# Substitutions in a nanobody against ribosomal protein bS6

The target is bS6, a protein of the small ribosomal subunit, from Trichormus variabilis. Its binding site combines a helix, bearing acidic, polar and small or branched hydrophobic side chains, with a neighbouring beta strand.

Target sequence: MSTVYETLYILRPDLTDEQVELAIAKYQNLLQEQGATDIEVQNRGKRRLAYEIKKQRDGFYVQFNYNAPGKAIAILERAMRLSEEVIRYLTVKQEVTKEKEDKVAVTA

Starting nanobody: EVQLVESGGGVVQPGGSLRLSCAASGFTIDNSSMYWYRQAAGIERELIASISRKDRIKYVDSVKGRFTISRDNSENTMYLQMNSLRAEDTGLYYCAAFRRLSKYGPVVRIRLYWGQGTLVTVSS

Co-folded model of the target and the binder:
Amino acid sequence: MSTVYETLYILRPDLTDEQVELAIAKYQNLLQEQGATDIEVQNRGKRRLAYEIKKQRDGFYVQFNYNAPGKAIAILERAMRLSEEVIRYLTVKQEVTKEKEDKVAVTA
Amino acid sequence: EVQLVESGGGVVQPGGSLRLSCAASGFTIDNSSMYWYRQAAGIERELIASISRKDRIKYVDSVKGRFTISRDNSENTMYLQMNSLRAEDTGLYYCAAFRRLSKYGPVVRIRLYWGQGTLVTVSS
């Protein structure tokens, strides 16, 4: 049984591009080991806008979209919580849209 | 279909040499960041060598001077020459490639591909 998730995480701003790719590889491999599929990765780059507003963190923003069993989320988030490179993370369960199926049924 | 296939692993004595290959299909490696990782039993997969999209090469300290990463774009293959092998080099060796799918401003959509691994055993 698997569900669609989105995990956004922020890496320390002092990492090199290679270190960011290393982190991506680590967490993608961890998700795959836990049964995740259809993993899409967005490297959103280093964001600096937030420090001008004084409330947001600066860092490298990476987004994963994937299907996984629910247990995979706990394992991923524990690894991120214990890491030295991840400063923040958030996982959101995604809703499934039915719009394409309804449109096909109507036009048939 | 994209595949990475490692080969060249085997059993070797301490001080020996092996050459690993990572053959890519379904994409060209000439504009990818490529990596060698290894995994010993009970340990997290670790990066050991990298070659960037601009051919910048880096090694971790434990293999520096003994291992050489390279790639041959005409054969679409990355290599790892391993010399002066030690018992602690024993493990499953994986190649990985970061393929860019699209770029939208500063946002890059990526696909990370892994090979199946090739086993290296260093024993006397």

Every structure and binding effect described here is a model prediction, not an experimental finding. Numbering runs sequentially along each chain and follows no antibody scheme.

Initially, the binder's CDR3 loop pairs with the backbone of target Val41 and Asn43, while CDR1 reaches target Glu21 and CDR2 meets target Glu18. Each mutant is compared with the baseline, the best design so far, and all substitutions are in the binder.

## p.Arg56Ser, p.Lys58Tyr and p.Val107Gly

The affinity of the p.Arg56Ser, p.Lys58Tyr and p.Val107Gly mutant is estimated to be lower than the baseline's. In CDR2, Arg56 and Lys58 each form a salt bridge with target Glu18, which neutral replacements cannot do. In CDR3, glycine gives up valine's packing against target Gln42 and Arg44. Either loss could matter, and the starting design stays.

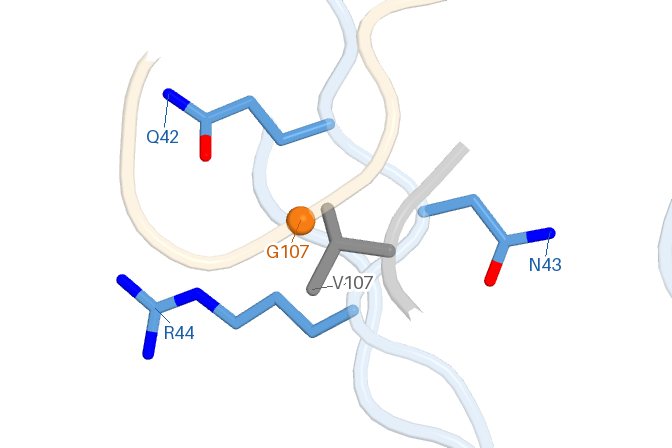
The p.Val107Gly site, with the old side chain in gray, the new residue in orange and target Gln42, Asn43 and Arg44 in blue. Each close-up shows one of several predicted models, with close polar atoms joined by dashes; the text goes by what most predictions agree on, which may be fewer bonds.

## p.Val107Gly and p.Val108Ile

Modelling places p.Val107Gly with p.Val108Ile below the baseline, so neither is kept. Ile108 preserves the backbone hydrogen bond to target Asn43. Gly107 bonds to target Gln42 through its backbone but loses valine's packing, and binder Arg109 also leaves Gln42. Glycine's flexibility and missing side chain are the likely costs.

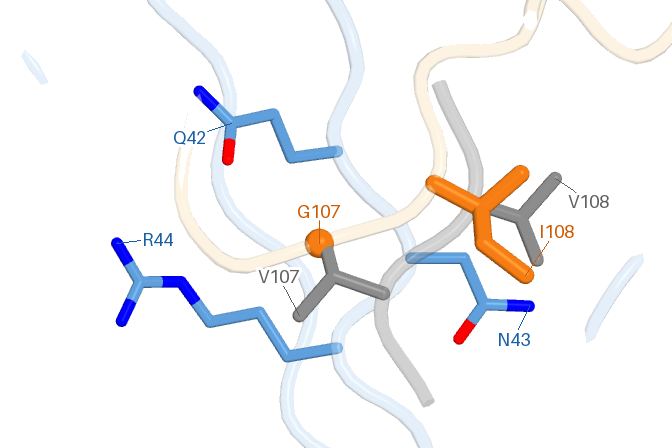
Substitutions p.Val107Gly and p.Val108Ile beside target Gln42, Asn43 and Arg44.

## p.Arg111Phe and p.Leu112Ile

If p.Arg111Phe and p.Leu112Ile are applied to CDR3, binding is predicted to fall sharply. In the baseline, Arg111 hydrogen-bonds to the backbone of target Ile39, and Leu112 rests against target Ala25 and Gln28. Phenylalanine's side chain cannot donate that bond, and isoleucine branches closer to the backbone than leucine. The discarded mutant cannot be placed reliably on the target, so these explanations remain tentative.

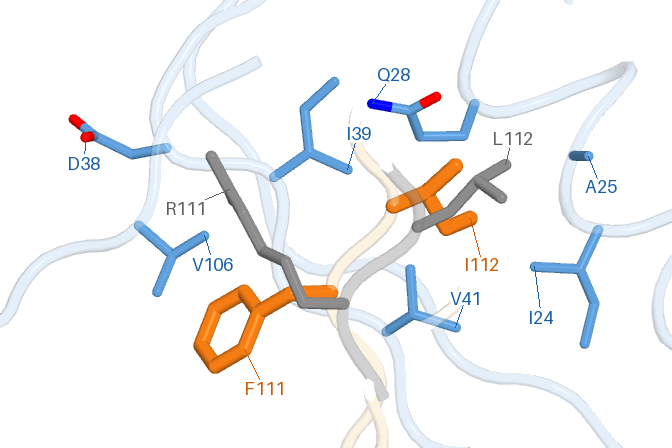
Substitutions p.Arg111Phe and p.Leu112Ile with target residues including Ala25, Gln28 and Ile39.

## p.Pro106Thr and p.Val107Thr

Modelling suggests that the binder gains affinity upon p.Pro106Thr and p.Val107Thr. Pro106 only grazes the target strand, whereas Thr106 hydrogen-bonds to the backbone of target Arg44. Thr107, similar in shape to valine, still lies against target Gln42 and Arg44. The added bond plausibly helps, although the two changes are not separated. Both enter the baseline.

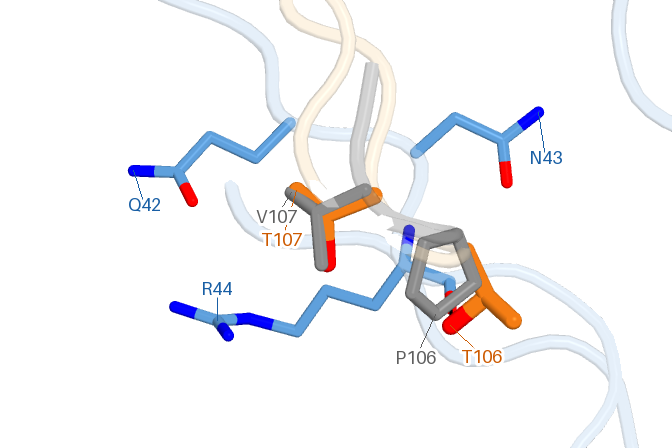
Substitutions p.Pro106Thr and p.Val107Thr along target Gln42, Asn43 and Arg44.

## p.Phe98Leu and p.Ile110Tyr

The p.Phe98Leu and p.Ile110Tyr mutant has a higher estimated affinity than the baseline. Tyr110 keeps isoleucine's packing and backbone bond with target Val41, adds packing against Glu21, Ile24 and Asn43, and hydrogen-bonds to Glu21. Its ring and hydroxyl seem well suited to linking strand and helix.

The smaller Leu98, also in CDR3, retains target Glu21 and Ile24 but releases Ala25, which binder Tyr35 now contacts. Binder Arg53 gains a salt bridge to target Glu21. Both substitutions are carried forward.

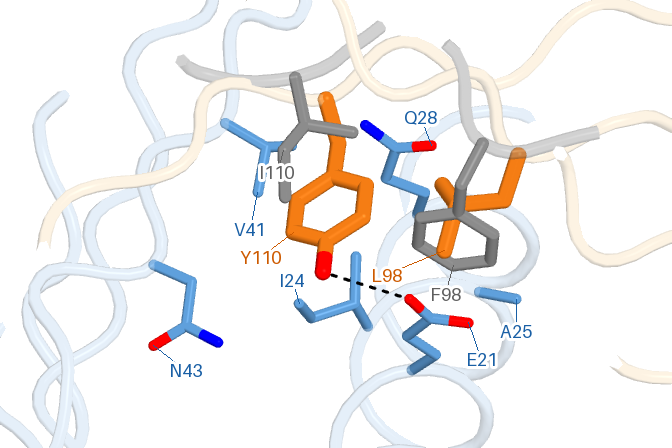
Substitutions p.Phe98Leu and p.Ile110Tyr among target residues including Glu21, Ile24, Val41 and Asn43.

## p.Thr106Arg and p.Val108Leu

Predicted binding puts p.Thr106Arg with p.Val108Leu below the baseline. Arg106 bonds to the backbone of target Lys46 instead of Arg44 and brings its positive charge near target Arg47. Leu108 keeps the backbone bond to target Asn43, making repulsion or the lost threonine bond likelier causes. The baseline stands.

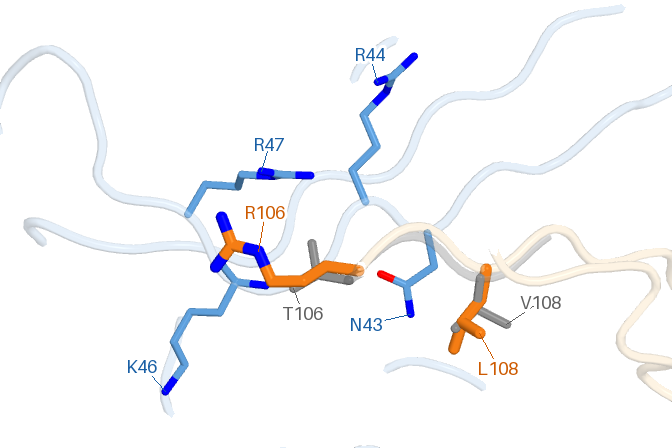
Substitutions p.Thr106Arg and p.Val108Leu near target Asn43, Arg44, Lys46 and Arg47.

## p.Ser32Thr, p.Ser50Val and p.Arg56Asn

With p.Ser32Thr, p.Ser50Val and p.Arg56Asn applied, binding is expected to go up. Asn56 replaces the salt bridge to target Glu18 with a hydrogen bond while remaining packed against it. Binder Ser52 also gains a bond to Glu18, perhaps given room by the shorter neighbour, and binder Arg53 settles against target Glu21.

Before and after, position 32 in CDR1 makes no lasting contact and position 50 in CDR2 only brushes target Leu22, so their contributions are unclear. All three join the baseline.

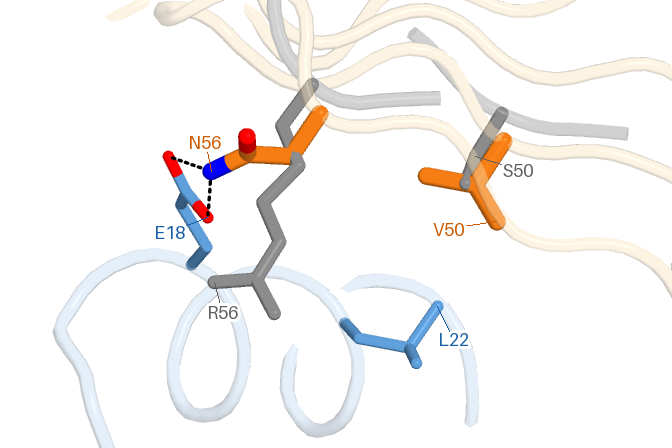
Substitutions p.Arg56Asn and p.Ser50Val with target Glu18 and Leu22.

## p.Leu98Tyr and p.Leu112Arg

The model indicates a large loss of affinity upon p.Leu98Tyr and p.Leu112Arg. Both leucines cover the target helix, Leu98 at Glu21 and Ile24, and Leu112 at Ala25 and Gln28. Larger, more polar replacements may crowd this surface or bury a charge, but no dependable bound structure emerges to confirm that. The leucines stay.

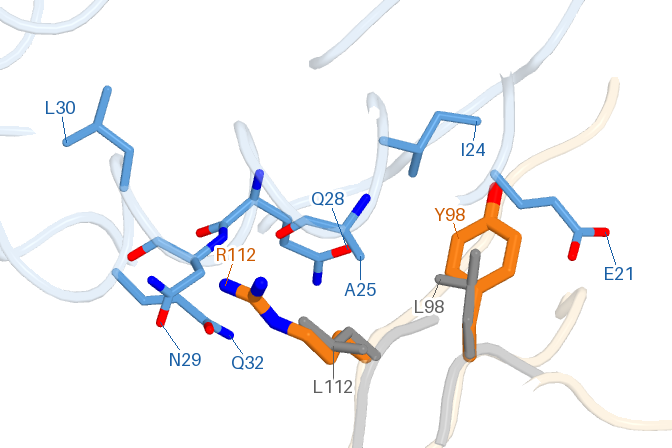
Substitutions p.Leu98Tyr and p.Leu112Arg laid onto the baseline's pose, with target residues including Glu21, Ile24, Ala25 and Gln28.

## p.Lys58Val, p.Val108Pro and p.Leu112Pro

Estimated affinity for the p.Lys58Val, p.Val108Pro and p.Leu112Pro mutant is lower than the baseline's. Proline lacks a backbone amide hydrogen, which probably explains why position 108 loses its bond to target Asn43. The binder shifts, and Pro112 meets target Ile39 instead of Ala25 and Gln28. Lys58 has no persistent contact by this stage, whereas Val58 touches target Glu18 and Leu22, apparently without compensating. None is retained.

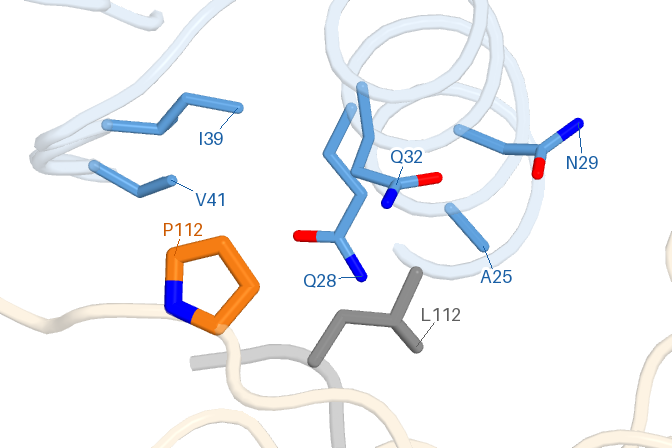
Substitution p.Leu112Pro with target residues including Ala25, Gln28 and Ile39.

## p.Lys54Arg and p.Lys103Ile

The prediction places p.Lys54Arg with p.Lys103Ile about level with the baseline. Position 54 in CDR2 stays positive and only skims target Glu18, with arginine also skimming Asp17. Neither residue at CDR3 position 103 engages the target steadily. Such peripheral positions seem to offer little leverage, and the baseline is unchanged.

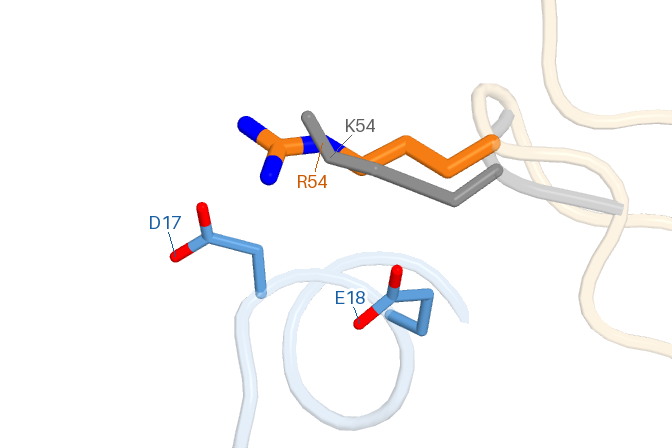
Substitution p.Lys54Arg near target Asp17 and Glu18.

## p.Arg109Gly and p.Tyr110Phe

If p.Arg109Gly and p.Tyr110Phe are introduced, predicted binding drops steeply. Arg109 lies against target Gln42 in the current baseline, and glycine removes that side chain and may loosen the loop. Phenylalanine lacks the hydroxyl that Tyr110 offers target Glu21. The mutant's placement is uncertain and neither change is isolated. Both are set aside.

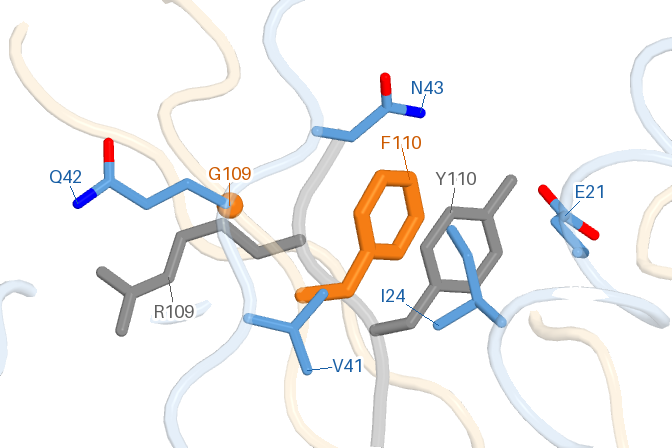
Substitutions p.Arg109Gly and p.Tyr110Phe with target Glu21, Ile24, Val41, Gln42 and Asn43.

## p.Arg53Gly, p.Arg100Gln and p.Tyr110Phe

Modelling suggests that the binder loses much of its affinity upon p.Arg53Gly, p.Arg100Gln and p.Tyr110Phe. All three original residues approach target Glu21: Arg53 forms a salt bridge, Tyr110 a hydrogen bond, and Arg100 a marginal contact. Removing the charges and the hydroxyl probably leaves this carboxylate poorly partnered, though the model settles on no trustworthy complex. The baseline holds.

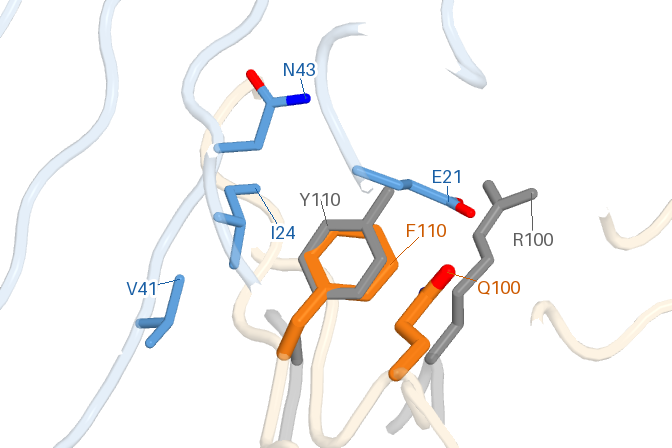
Substitutions p.Tyr110Phe and p.Arg100Gln laid onto the baseline's pose, beside target Glu21, Ile24, Val41 and Asn43.

## p.Asn56Lys and p.Leu112His

The p.Asn56Lys and p.Leu112His mutant is estimated to bind more weakly than the baseline. Lys56 touches target Glu18 without forming a salt bridge, and the hydrogen bonds from binder positions 52 and 56 disappear. His112 hydrogen-bonds to target Gln28 but loses leucine's packing against Ala25. New framework contacts with target Gln32 and Glu33 seem insufficient to offset this, and the mutant is dropped.

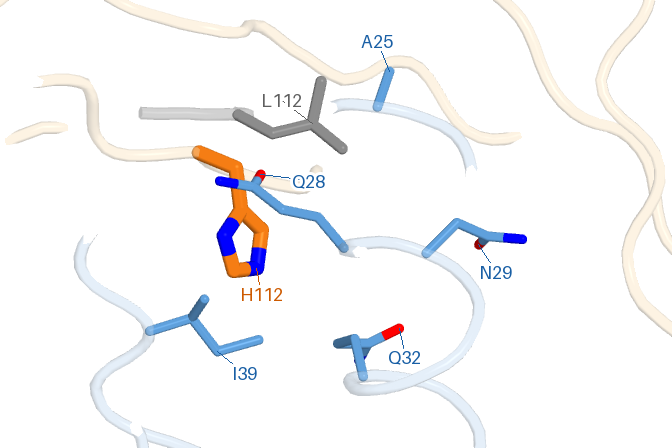
Substitution p.Leu112His with target Ala25, Gln28, Asn29, Gln32 and Ile39.

## p.Asn56Arg and p.Thr107Val

Computed binding for p.Asn56Arg with p.Thr107Val is roughly level with the baseline. Both restore starting residues. Arg56 now hardly reaches target Glu18, binder Ser52 loses its bond there, and Val107 contacts target Gln42 but no longer Arg44. These losses do not explain the flat result, which cautions against crediting Asn56 or Thr107 alone for earlier gains. Neither reversion is adopted.

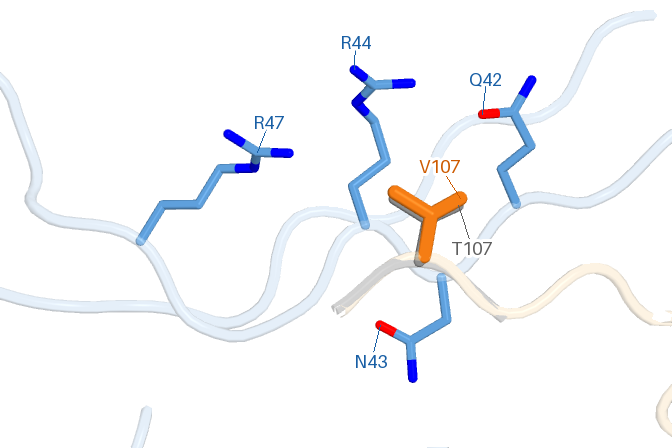
Substitution p.Thr107Val beside target Gln42, Asn43, Arg44 and Arg47.

## p.Asn56Glu and p.Leu112His

When p.Asn56Glu and p.Leu112His are applied, binding is predicted to go far down. Glu56 puts a negative charge beside target Glu18, and binder positions 52 and 56 lose their hydrogen bonds to it. His112 contacts target Ala25 and bonds to Gln28. This mutant differs from the earlier histidine mutant only in having glutamate rather than lysine at 56, so repulsion probably explains the deeper fall. It is not kept.

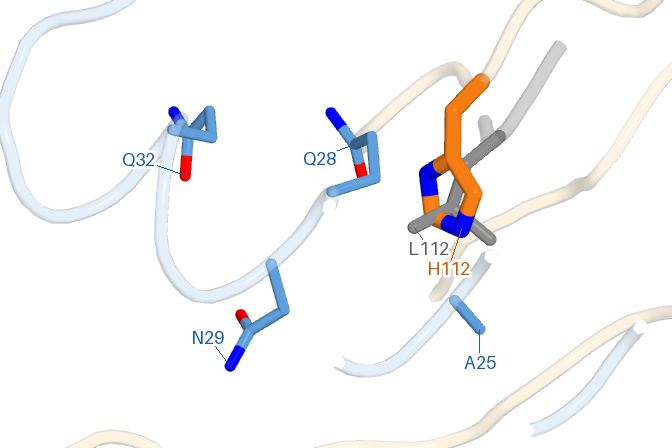
Substitution p.Leu112His with target Ala25, Gln28, Asn29 and Gln32.

## p.Arg53Tyr and p.Arg100Thr

In the model, the binder loses affinity upon p.Arg53Tyr and p.Arg100Thr. Tyr53 lies against target Glu18 and Glu21 but cannot reproduce arginine's salt bridge to Glu21. Thr100 loses even the faint contact with that glutamate. Packing appears a poor replacement for positive charge here, and both arginines remain.

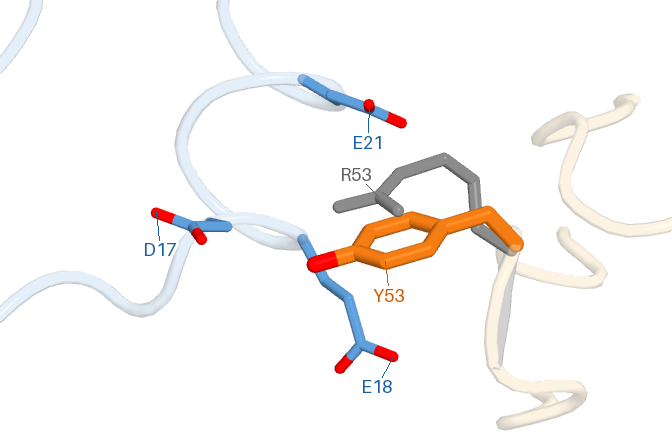
Substitution p.Arg53Tyr near target Asp17, Glu18 and Glu21.

## p.Asn56Ser and p.Val108Ile

The affinity of the p.Asn56Ser and p.Val108Ile mutant is estimated to be close to the baseline's. Ile108 maintains the backbone bond to target Asn43. The short Ser56 loses asparagine's hold on target Glu18, while binder Arg100 gains a salt bridge to target Glu21, which may compensate. The baseline is retained.

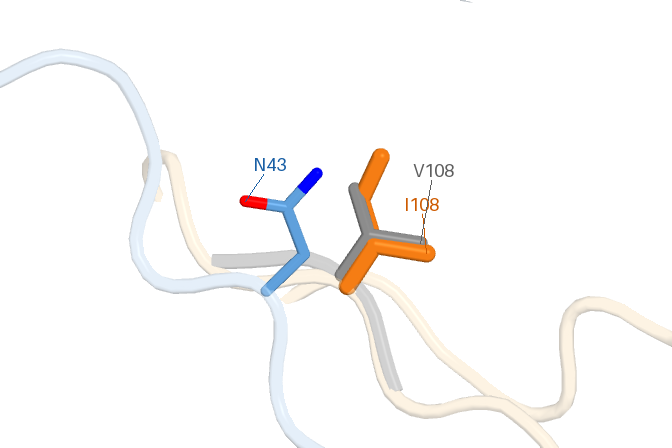
Substitution p.Val108Ile beside target Asn43.

## The resulting design

The best design overall carries p.Ser32Thr, p.Ser50Val, p.Arg56Asn, p.Phe98Leu, p.Pro106Thr, p.Val107Thr and p.Ile110Tyr. Its predicted binding is far better than the starting nanobody's, and its interface is modelled with confidence.

Final sequence: EVQLVESGGGVVQPGGSLRLSCAASGFTIDNTSMYWYRQAAGIERELIAVISRKDNIKYVDSVKGRFTISRDNSENTMYLQMNSLRAEDTGLYYCAALRRLSKYGTTVRYRLYWGQGTLVTVSS

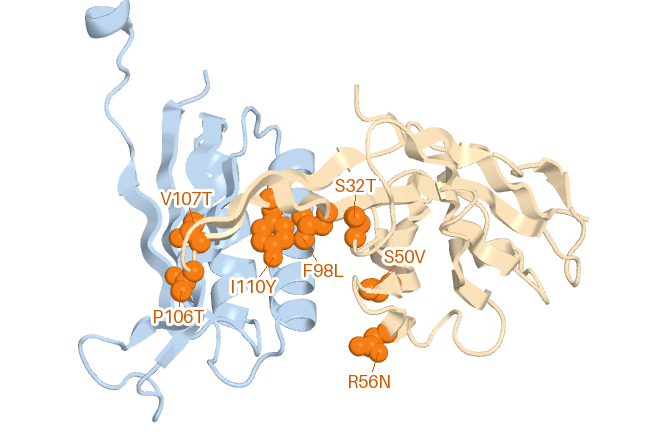
The whole final complex, with the target in pale blue, the binder in pale orange and side chains that differ from the start as orange spheres.

## What this target wants from a binder

Along the target strand, the predictions favor backbone pairing of binder positions 108 and 110 with target Asn43 and Val41. Valine or isoleucine suits position 108, threonine or valine supplies packing at 107, and threonine adds a hydrogen bond at 106. Tyr110 spans strand and helix, and both mutants with phenylalanine there fare far worse, although each has other changes.

At the acidic end of the helix, the predictions favor positive charge and hydrogen-bond donors. Binder Arg53, Tyr110 and Ser33 surround target Glu21, while binder Ser52 and Asn56 meet target Glu18. Position 56 can also accommodate serine or arginine in some combinations. Leucines at 98 and 112 cover the helix around target Ile24, Ala25 and Gln28. Every mutant replacing Leu112 is predicted to bind more weakly, though none changes it alone.

The predictions argue against like charges, particularly glutamate at 56 and probably arginine at 106. They also disfavor glycine at 107 or 109, proline at 108 or 112, and removing the partners of target Glu21. Because the substitutions come in groups, most of these preferences are inferences from patterns across mutants.